The binder covered an exposed strand near the N-terminus of an N-acetyltransferase domain-containing protein from the DPANN group, together with the lysine-rich helix beside it. All structures and binding outcomes here were computational predictions, and none was measured.

Target: MKNLILKKAEKKNFEKIAKIYADEFSKPPYNEPWTLEKAKYKISCFSKYCEIWEIVCEDMLVGFVVVNPNQFFPGTIAFGEEIAIKEEFQEKGIGTKVFKELFNIYKRRNFKWFTGIALTRAKALKLYKKIGFNIEKEEVLISKKLN

Starting minibinder: SDYKYAFNLKVRVKGKDYSFAVFQNDDGDYIVEIPTKSGDVYVITDADDFKISIEEIKKILEN

Computed backbone of the complex, before any changes:
Amino acid sequence: MKNLILKKAEKKNFEKIAKIYADEFSKPPYNEPWTLEKAKYKISCFSKYCEIWEIVCEDMLVGFVVVNPNQFFPGTIAFGEEIAIKEEFQEKGIGTKVFKELFNIYKRRNFKWFTGIALTRAKALKLYKKIGFNIEKEEVLISKKLN
Amino acid sequence: SDYKYAFNLKVRVKGKDYSFAVFQNDDGDYIVEIPTKSGDVYVITDADDFKISIEEIKKILEN
Repeated sequence: MKNLILKKAEKKNFEKIAKIYADEFSKPPYNEPWTLEKAKYKISCFSKYCEIWEIVCEDMLVGFVVVNPNQFFPGTIAFGEEIAIKEEFQEKGIGTKVFKELFNIYKRRNFKWFTGIALTRAKALKLYKKIGFNIEKEEVLISKKLN
Repeated sequence: SDYKYAFNLKVRVKGKDYSFAVFQNDDGDYIVEIPTKSGDVYVITDADDFKISIEEIKKILEN
């Protein structure tokens, strides 16, 4: 595998990031009804209060990460809002390398935790445990269907 | 940082010399942080599979 480049997202790439977002989260196991328009809106919203990271390999934008440093008490918990890697670049160790560098980056900025929400049936859950995430037991997601 | 210093990388671009500390993570990957006008860029190189690409670093330094 060639060099992997991780950098803050440039505004000129937001549409490319939105295309990856819509494509990857429309697929199993998420099956969400993304359009490019909705994804562009979501990326624009994230850009206002999150840190968006580009993942580049072979001179190609292959994925992104959205980290919310303000989800809870600002400057303490880095919340992983989204990660997506294009399907053709999955299972090549990219996610592991990216998370390990992000852990280091936010640790050097004196963050105490890197957190997120993972789908229990997602293949990536084993990866998250392997790289050091704990599964929280004292909190659950609650929901009420509205129609 | 938990990363371990490995070596310095020296690069010449358009007559200017640059020197970057290269660090190694627990998996043996090399990490180079390159400051740019647009912010820091992190180059992650698998120590076993690829050499650090001087050409990619030159691109980053040129913009």

Residues below are the binder's unless marked as the target's. The binder's fourth strand paired with the target strand through backbone hydrogen bonds, I44 to target L4 and Y42 to target L6. Nearby acidic side chains formed salt bridges with target K97, K100, K107 and R108 on the helix. Each step was built on the current lead, initially this design.

Step 1 combined D40->E, I44->K and D46->E. D40 had grazed target L6 and K7, I44 had rested on target L4, K97 and E101, and loop residue D46 had paired with target K97. Due to these mutations, the predicted interaction was severely undermined. No reliable pose emerged; putting lysine's charge against a target leucine was one plausible cause.

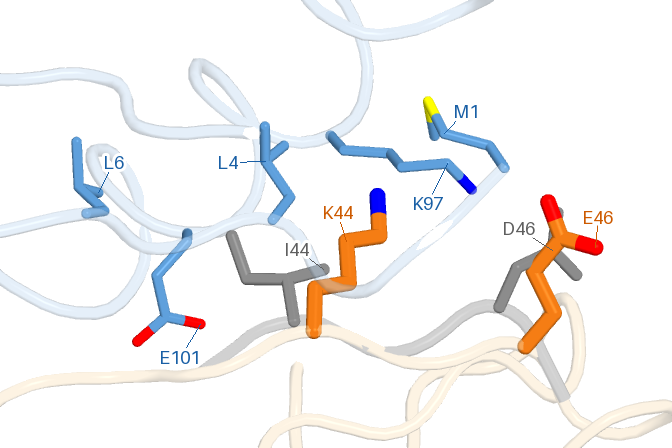
I44->K and D46->E are laid onto the earlier pose near target M1, L4, L6, K97 and E101, with old side chains gray, new ones orange and target residues blue. Only one of the repeated predictions is pictured each time, with dashes for its possible hydrogen bonds; the text goes by what most predictions agree on, which may be fewer bonds.

Step 2 made F50->E at a loop position with no lasting target contact. As a variant of the current lead, it was a weaker predicted binder. E50 also stayed off the target, while Y3 lost its hydrogen bond to target E101, suggesting an indirect effect on the binder's seating.

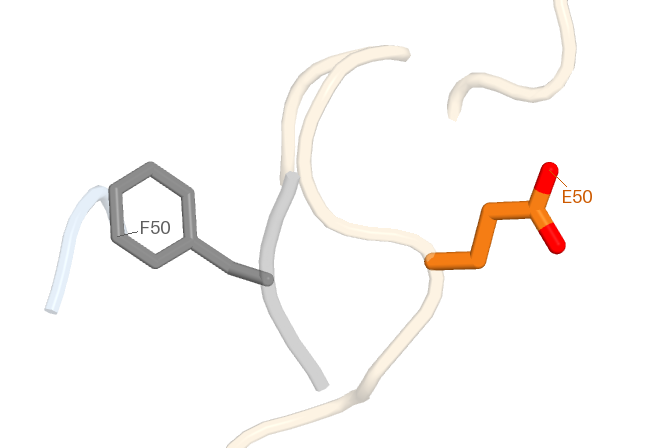
F50->E is shown with the old binder laid onto the new pose.

Step 3 joined E33->Y, S53->T and K58->E. Only E33, on the third strand, had engaged the target, through a salt bridge to its R108. With these mutations, the modelled complex stayed about as strong as before, and they were not kept. None of the new residues made steady contact, so that bridge seemed dispensable here.

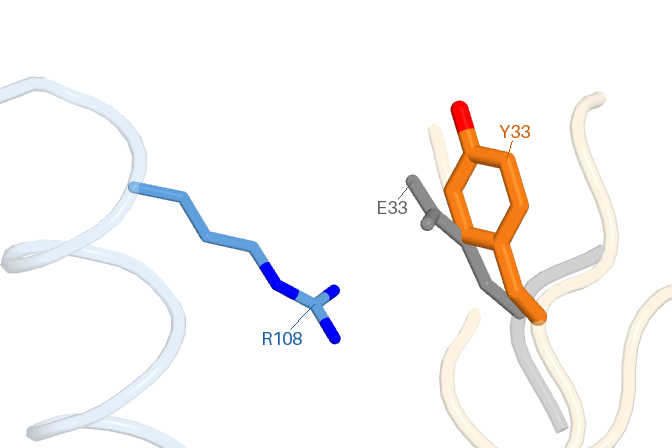
E33->Y is shown beside target R108.

Step 4 introduced E33->I, V41->S, K51->R and E56->K. E33 had paired with target R108 and V41 had leaned on target K7, while K51 had brushed target N3 and E56 had hydrogen-bonded to it. The computed call on this set: far worse. The binder could not be placed with confidence, and no single mutation could be blamed.

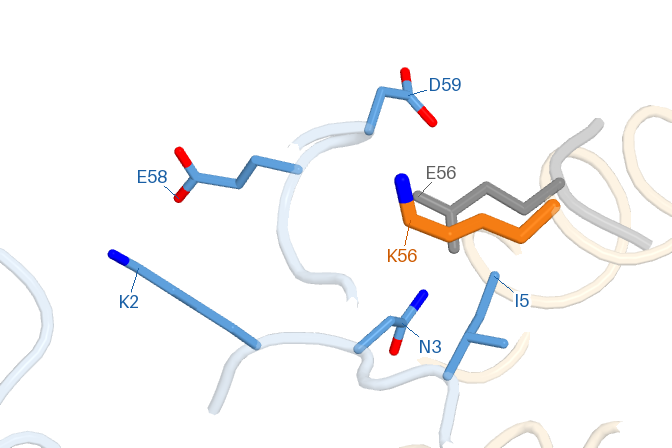
E56->K is shown with target K2, N3, I5, E58 and D59.

Step 5 made Y42->M, replacing a ring that had lain against target L6, W53, E101 and I105. Due to this mutation, the predicted interaction was badly undermined. There was no dependable pose. Flexible methionine probably could not match tyrosine's flat ring and polar tip on this largely hydrophobic patch.

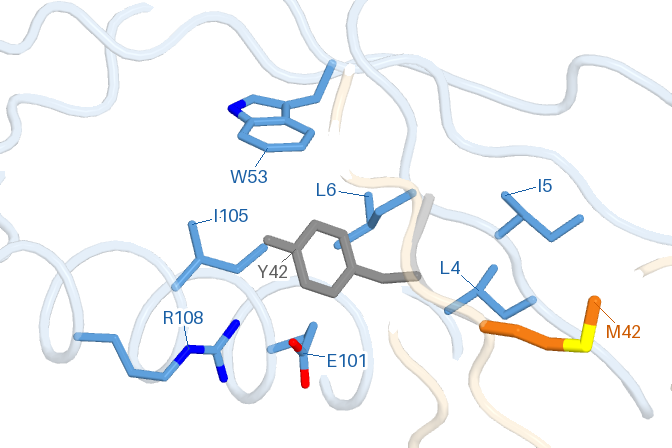
Y42->M is shown with target L4, I5, L6, W53, E101, I105 and R108.

Step 6 tried V43->R in the middle of the pairing strand, where valine had touched target N3. This variant of the current lead was predicted to bind far more weakly. Its placement was uncertain. Trading a compact, strand-favoring residue for a long, charged one may have disturbed the pairing.

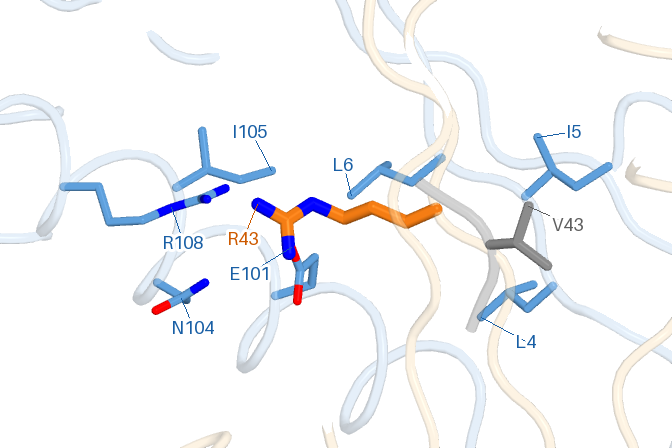
V43->R is laid onto the earlier pose near target L4, I5, L6, E101, N104, I105 and R108.

Step 7 combined D27->E, Y42->W and F50->L. Loop residue D27 had formed a salt bridge with target K100, Y42 had covered the hydrophobic patch, and F50 had lacked a target partner. Owing to these mutations, the modelled complex weakened. No trustworthy pose remained to explain why, although tryptophan may have been too bulky.

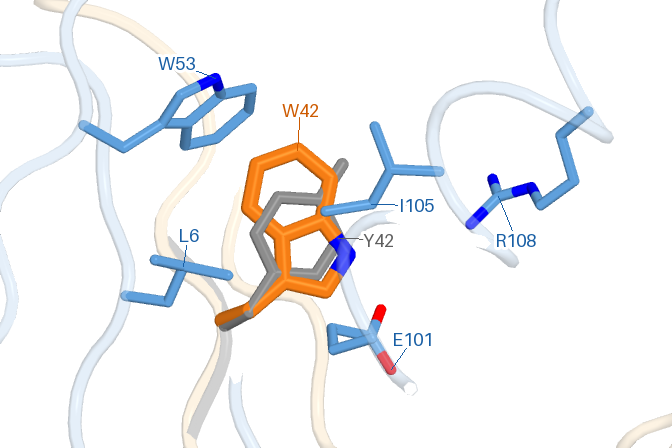
Y42->W is shown with target L6, W53, E101, I105 and R108.

Step 8 made Y3->E in the N-terminal loop. The tyrosine had touched target N104 and hydrogen-bonded to target E101 and the backbone of target K100. The computed call on Y3->E: far better, and it became the current lead. E3 gained a salt bridge to target R108 and a backbone hydrogen bond to target N104. S1 also bonded to that asparagine, and I31 settled against target E101. These gains apparently outweighed the repulsion between E3 and target E101.

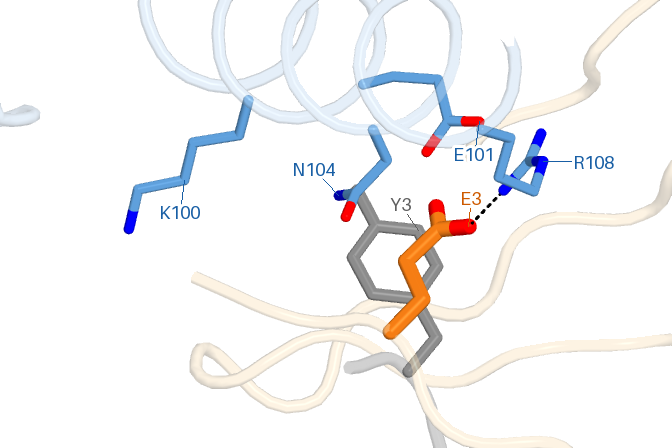
Y3->E is shown with target K100, E101, N104 and R108.

Step 9 brought D2->L, T45->I and N63->S. D2 had formed a salt bridge with target K107, T45 had rested on target N3, and N63 had skimmed target K7, E10 and K12. Due to these mutations, the predicted interaction was sharply undermined. L2 only grazed target F103 and N104, I45 scarcely reached target N3, and S1, E3 and K51 lost backbone hydrogen bonds. Giving up polar contacts for so little packing was the likely cost.

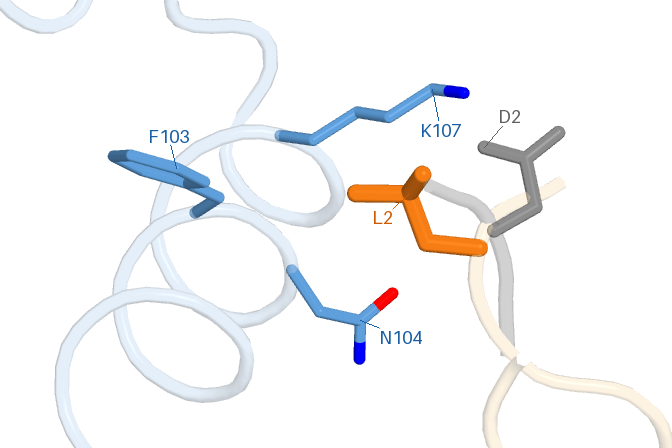
D2->L is shown with target F103, N104 and K107.

Step 10 brought D2->F, T45->I and K51->N. D2 and T45 had the contacts just described, and K51 had bonded through its backbone to target N3. This variant was a stronger predicted binder and became the current lead. F2 lay against target N104 and K107, while I45 and N51 preserved the contacts with target N3. Since T45->I appeared in both steps, it could not alone explain their difference. A broad ring may have covered the helix better than leucine, though nothing isolated that effect.

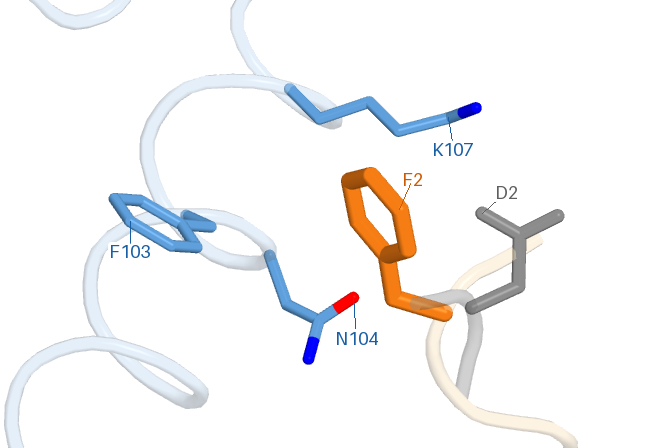
D2->F is shown with target F103, N104 and K107.

Step 11 combined I44->L, D46->Q, I52->F and N63->Q. I44 had sat against target L4 and K97, D46 had bonded to the backbone of target M1, and the others had made only glancing contacts. Owing to these mutations, the modelled complex weakened greatly. No convincing pose was found. Losing isoleucine's beta-branching, which favors strands, may have contributed.

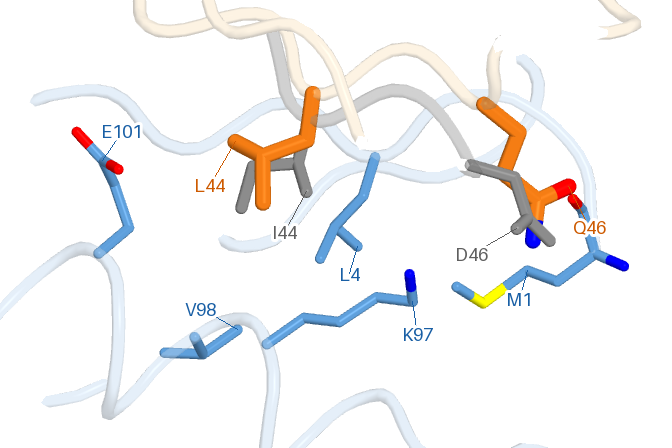
I44->L and D46->Q are shown with target M1, L4, K97, V98 and E101.

Step 12 introduced E3->T, D29->W, I31->N and I44->F. E3 and D29 had paired with target R108 and K97 respectively, I31 had touched target E101, and I44 had met target L4 and K97. The computed call on these four: far worse. W29 and F44 spread over more of the target and N31 hydrogen-bonded to target E101, but the salt bridges from positions 3, 29 and 33 disappeared. Extra bulk seemingly could not replace charge pairing.

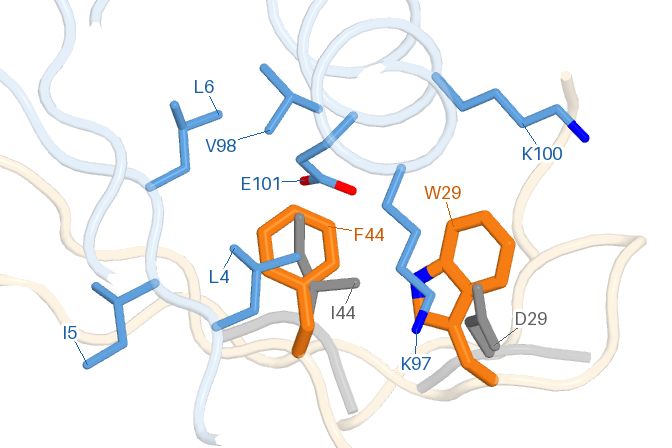
I44->F and D29->W are shown with target L4, I5, L6, K97, V98, K100 and E101.

Step 13 made Q24->E on the second strand, where glutamine had held no steady target contact. Due to this mutation, the predicted interaction was heavily undermined. E24 likewise had no target partner, and small shifts elsewhere did not explain so large a loss.

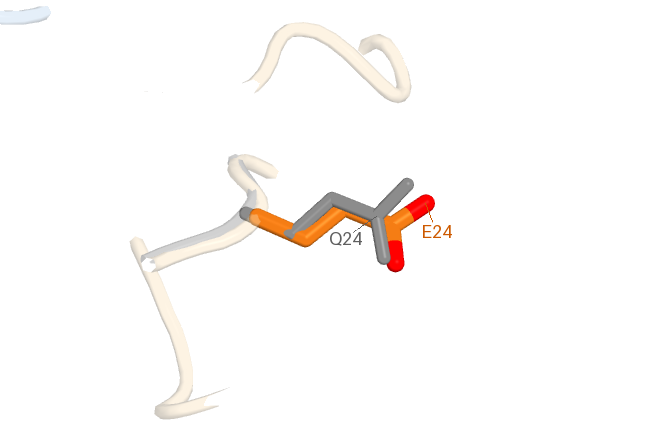
Q24->E is shown with no target residue close enough to draw.

Step 14 joined D27->Y, V43->Q and K59->H. D27 had paired with target K100, V43 had touched target N3, and helix residue K59 had paired with target D59. As a variant of the current lead, this was a much weaker predicted binder. Y27 still lay on target K100 and Q43 reached target I5, but both salt bridges were gone, as was E56's bond to target N3. Those polar losses plausibly added up.

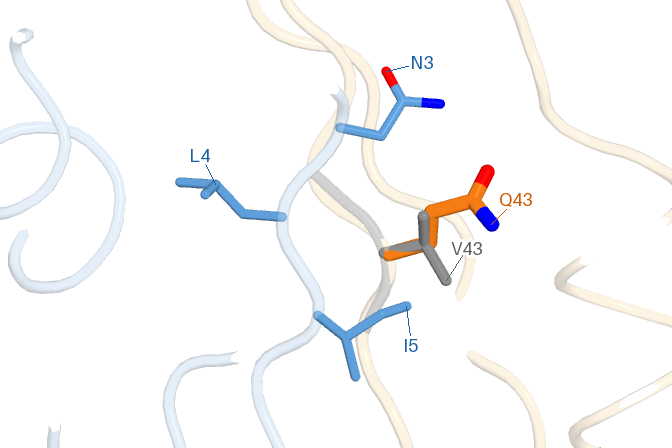
V43->Q is shown with target N3, L4 and I5.

Step 15 combined I31->A, Y42->A and N51->E. I31 had touched target E101, Y42 had covered target W53, E101 and I105, and N51 had bonded to target N3. Owing to these mutations, the modelled complex weakened drastically. The pose was unresolved, perhaps because two alanines left too little surface against the helix.

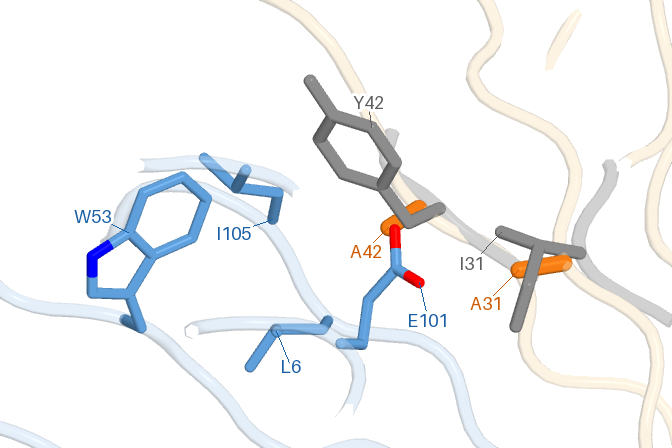
Y42->A and I31->A are shown with target L6, W53, E101 and I105.

Step 16 tried E3->D, E33->Q and Y42->S. Both glutamates had paired with target R108, and Y42 had occupied the hydrophobic patch. The computed call on this trio: worse. D3 retained E3's contacts, while Q33 exchanged its salt bridge for a hydrogen bond to target E101. S42 kept the strand pairing and also bonded to target E101, but left target W53 and I105, a likely source of the loss.

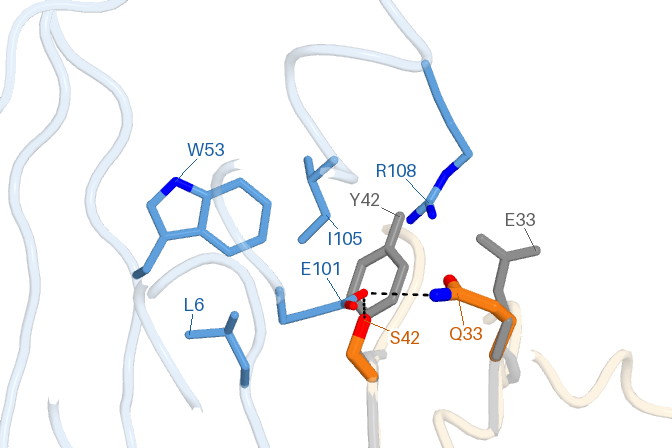
Y42->S and E33->Q are shown with target L6, W53, E101, I105 and R108.

Step 17 introduced N8->D on the first strand, D49->G in a loop, and I54->D and K58->E on the binder's helix. None of the old residues had consistently touched the target. Due to these mutations, the predicted interaction was reinforced, and the variant became the current lead. The new residues also stayed off the target, so contacts did not explain the gain. Added negative charge might have suited the basic surface, but F50->E and Q24->E argued against any general rule.

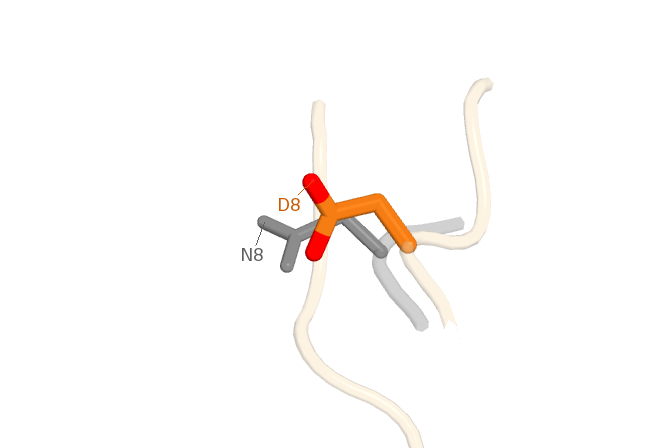
N8->D is shown with no target residue close enough to draw.

Step 18 combined Y42->L, I45->F, E56->F and K59->A. Y42 had covered the hydrophobic patch, I45 and E56 had engaged target N3, and K59 had paired with target D59. This variant of the current lead was expected to bind far more weakly. The pose shifted: L42 missed target W53, both phenylalanines made only faint contact, and positions 3 and 59 lost their salt bridges. Several anchors probably loosened together.

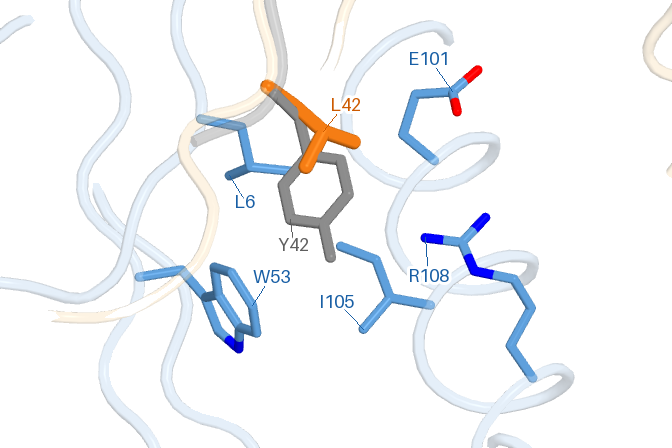
Y42->L is shown with target L6, W53, E101, I105 and R108.

The best design came from step 17 and carried D2->F, Y3->E, N8->D, T45->I, D49->G, K51->N, I54->D and K58->E. It had a confidently modelled interface and was predicted to bind far better than the start.

Final design: SFEKYAFDLKVRVKGKDYSFAVFQNDDGDYIVEIPTKSGDVYVIIDADGFNISDEEIEKILEN

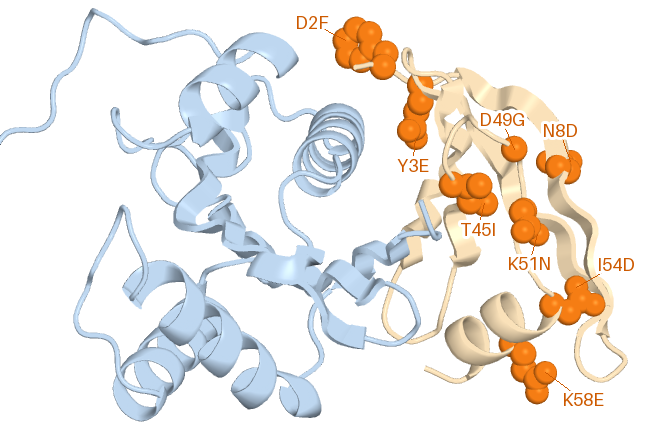
The whole final complex is shown with the target pale blue, the binder pale orange and side chains that differ from the start as orange spheres.

The predictions favored a strand paired with target L4 and L6, carrying tyrosine at position 42 against target W53 and I105, and beta-branched hydrophobic residues at 43 to 45. Along the target helix they favored an acid at position 3 for target R108, the clearest single gain. Evidence from combined mutations also supported phenylalanine at 2, acids at 27, 29 and 46 facing target K100 and K97, E56 for target N3, and K59 for target D59. They disfavored every variant that replaced Y42, V43 or I44, as well as trading several salt bridges for bulk or placing glutamate at 24 or 50, even though neither position steadily touched the target.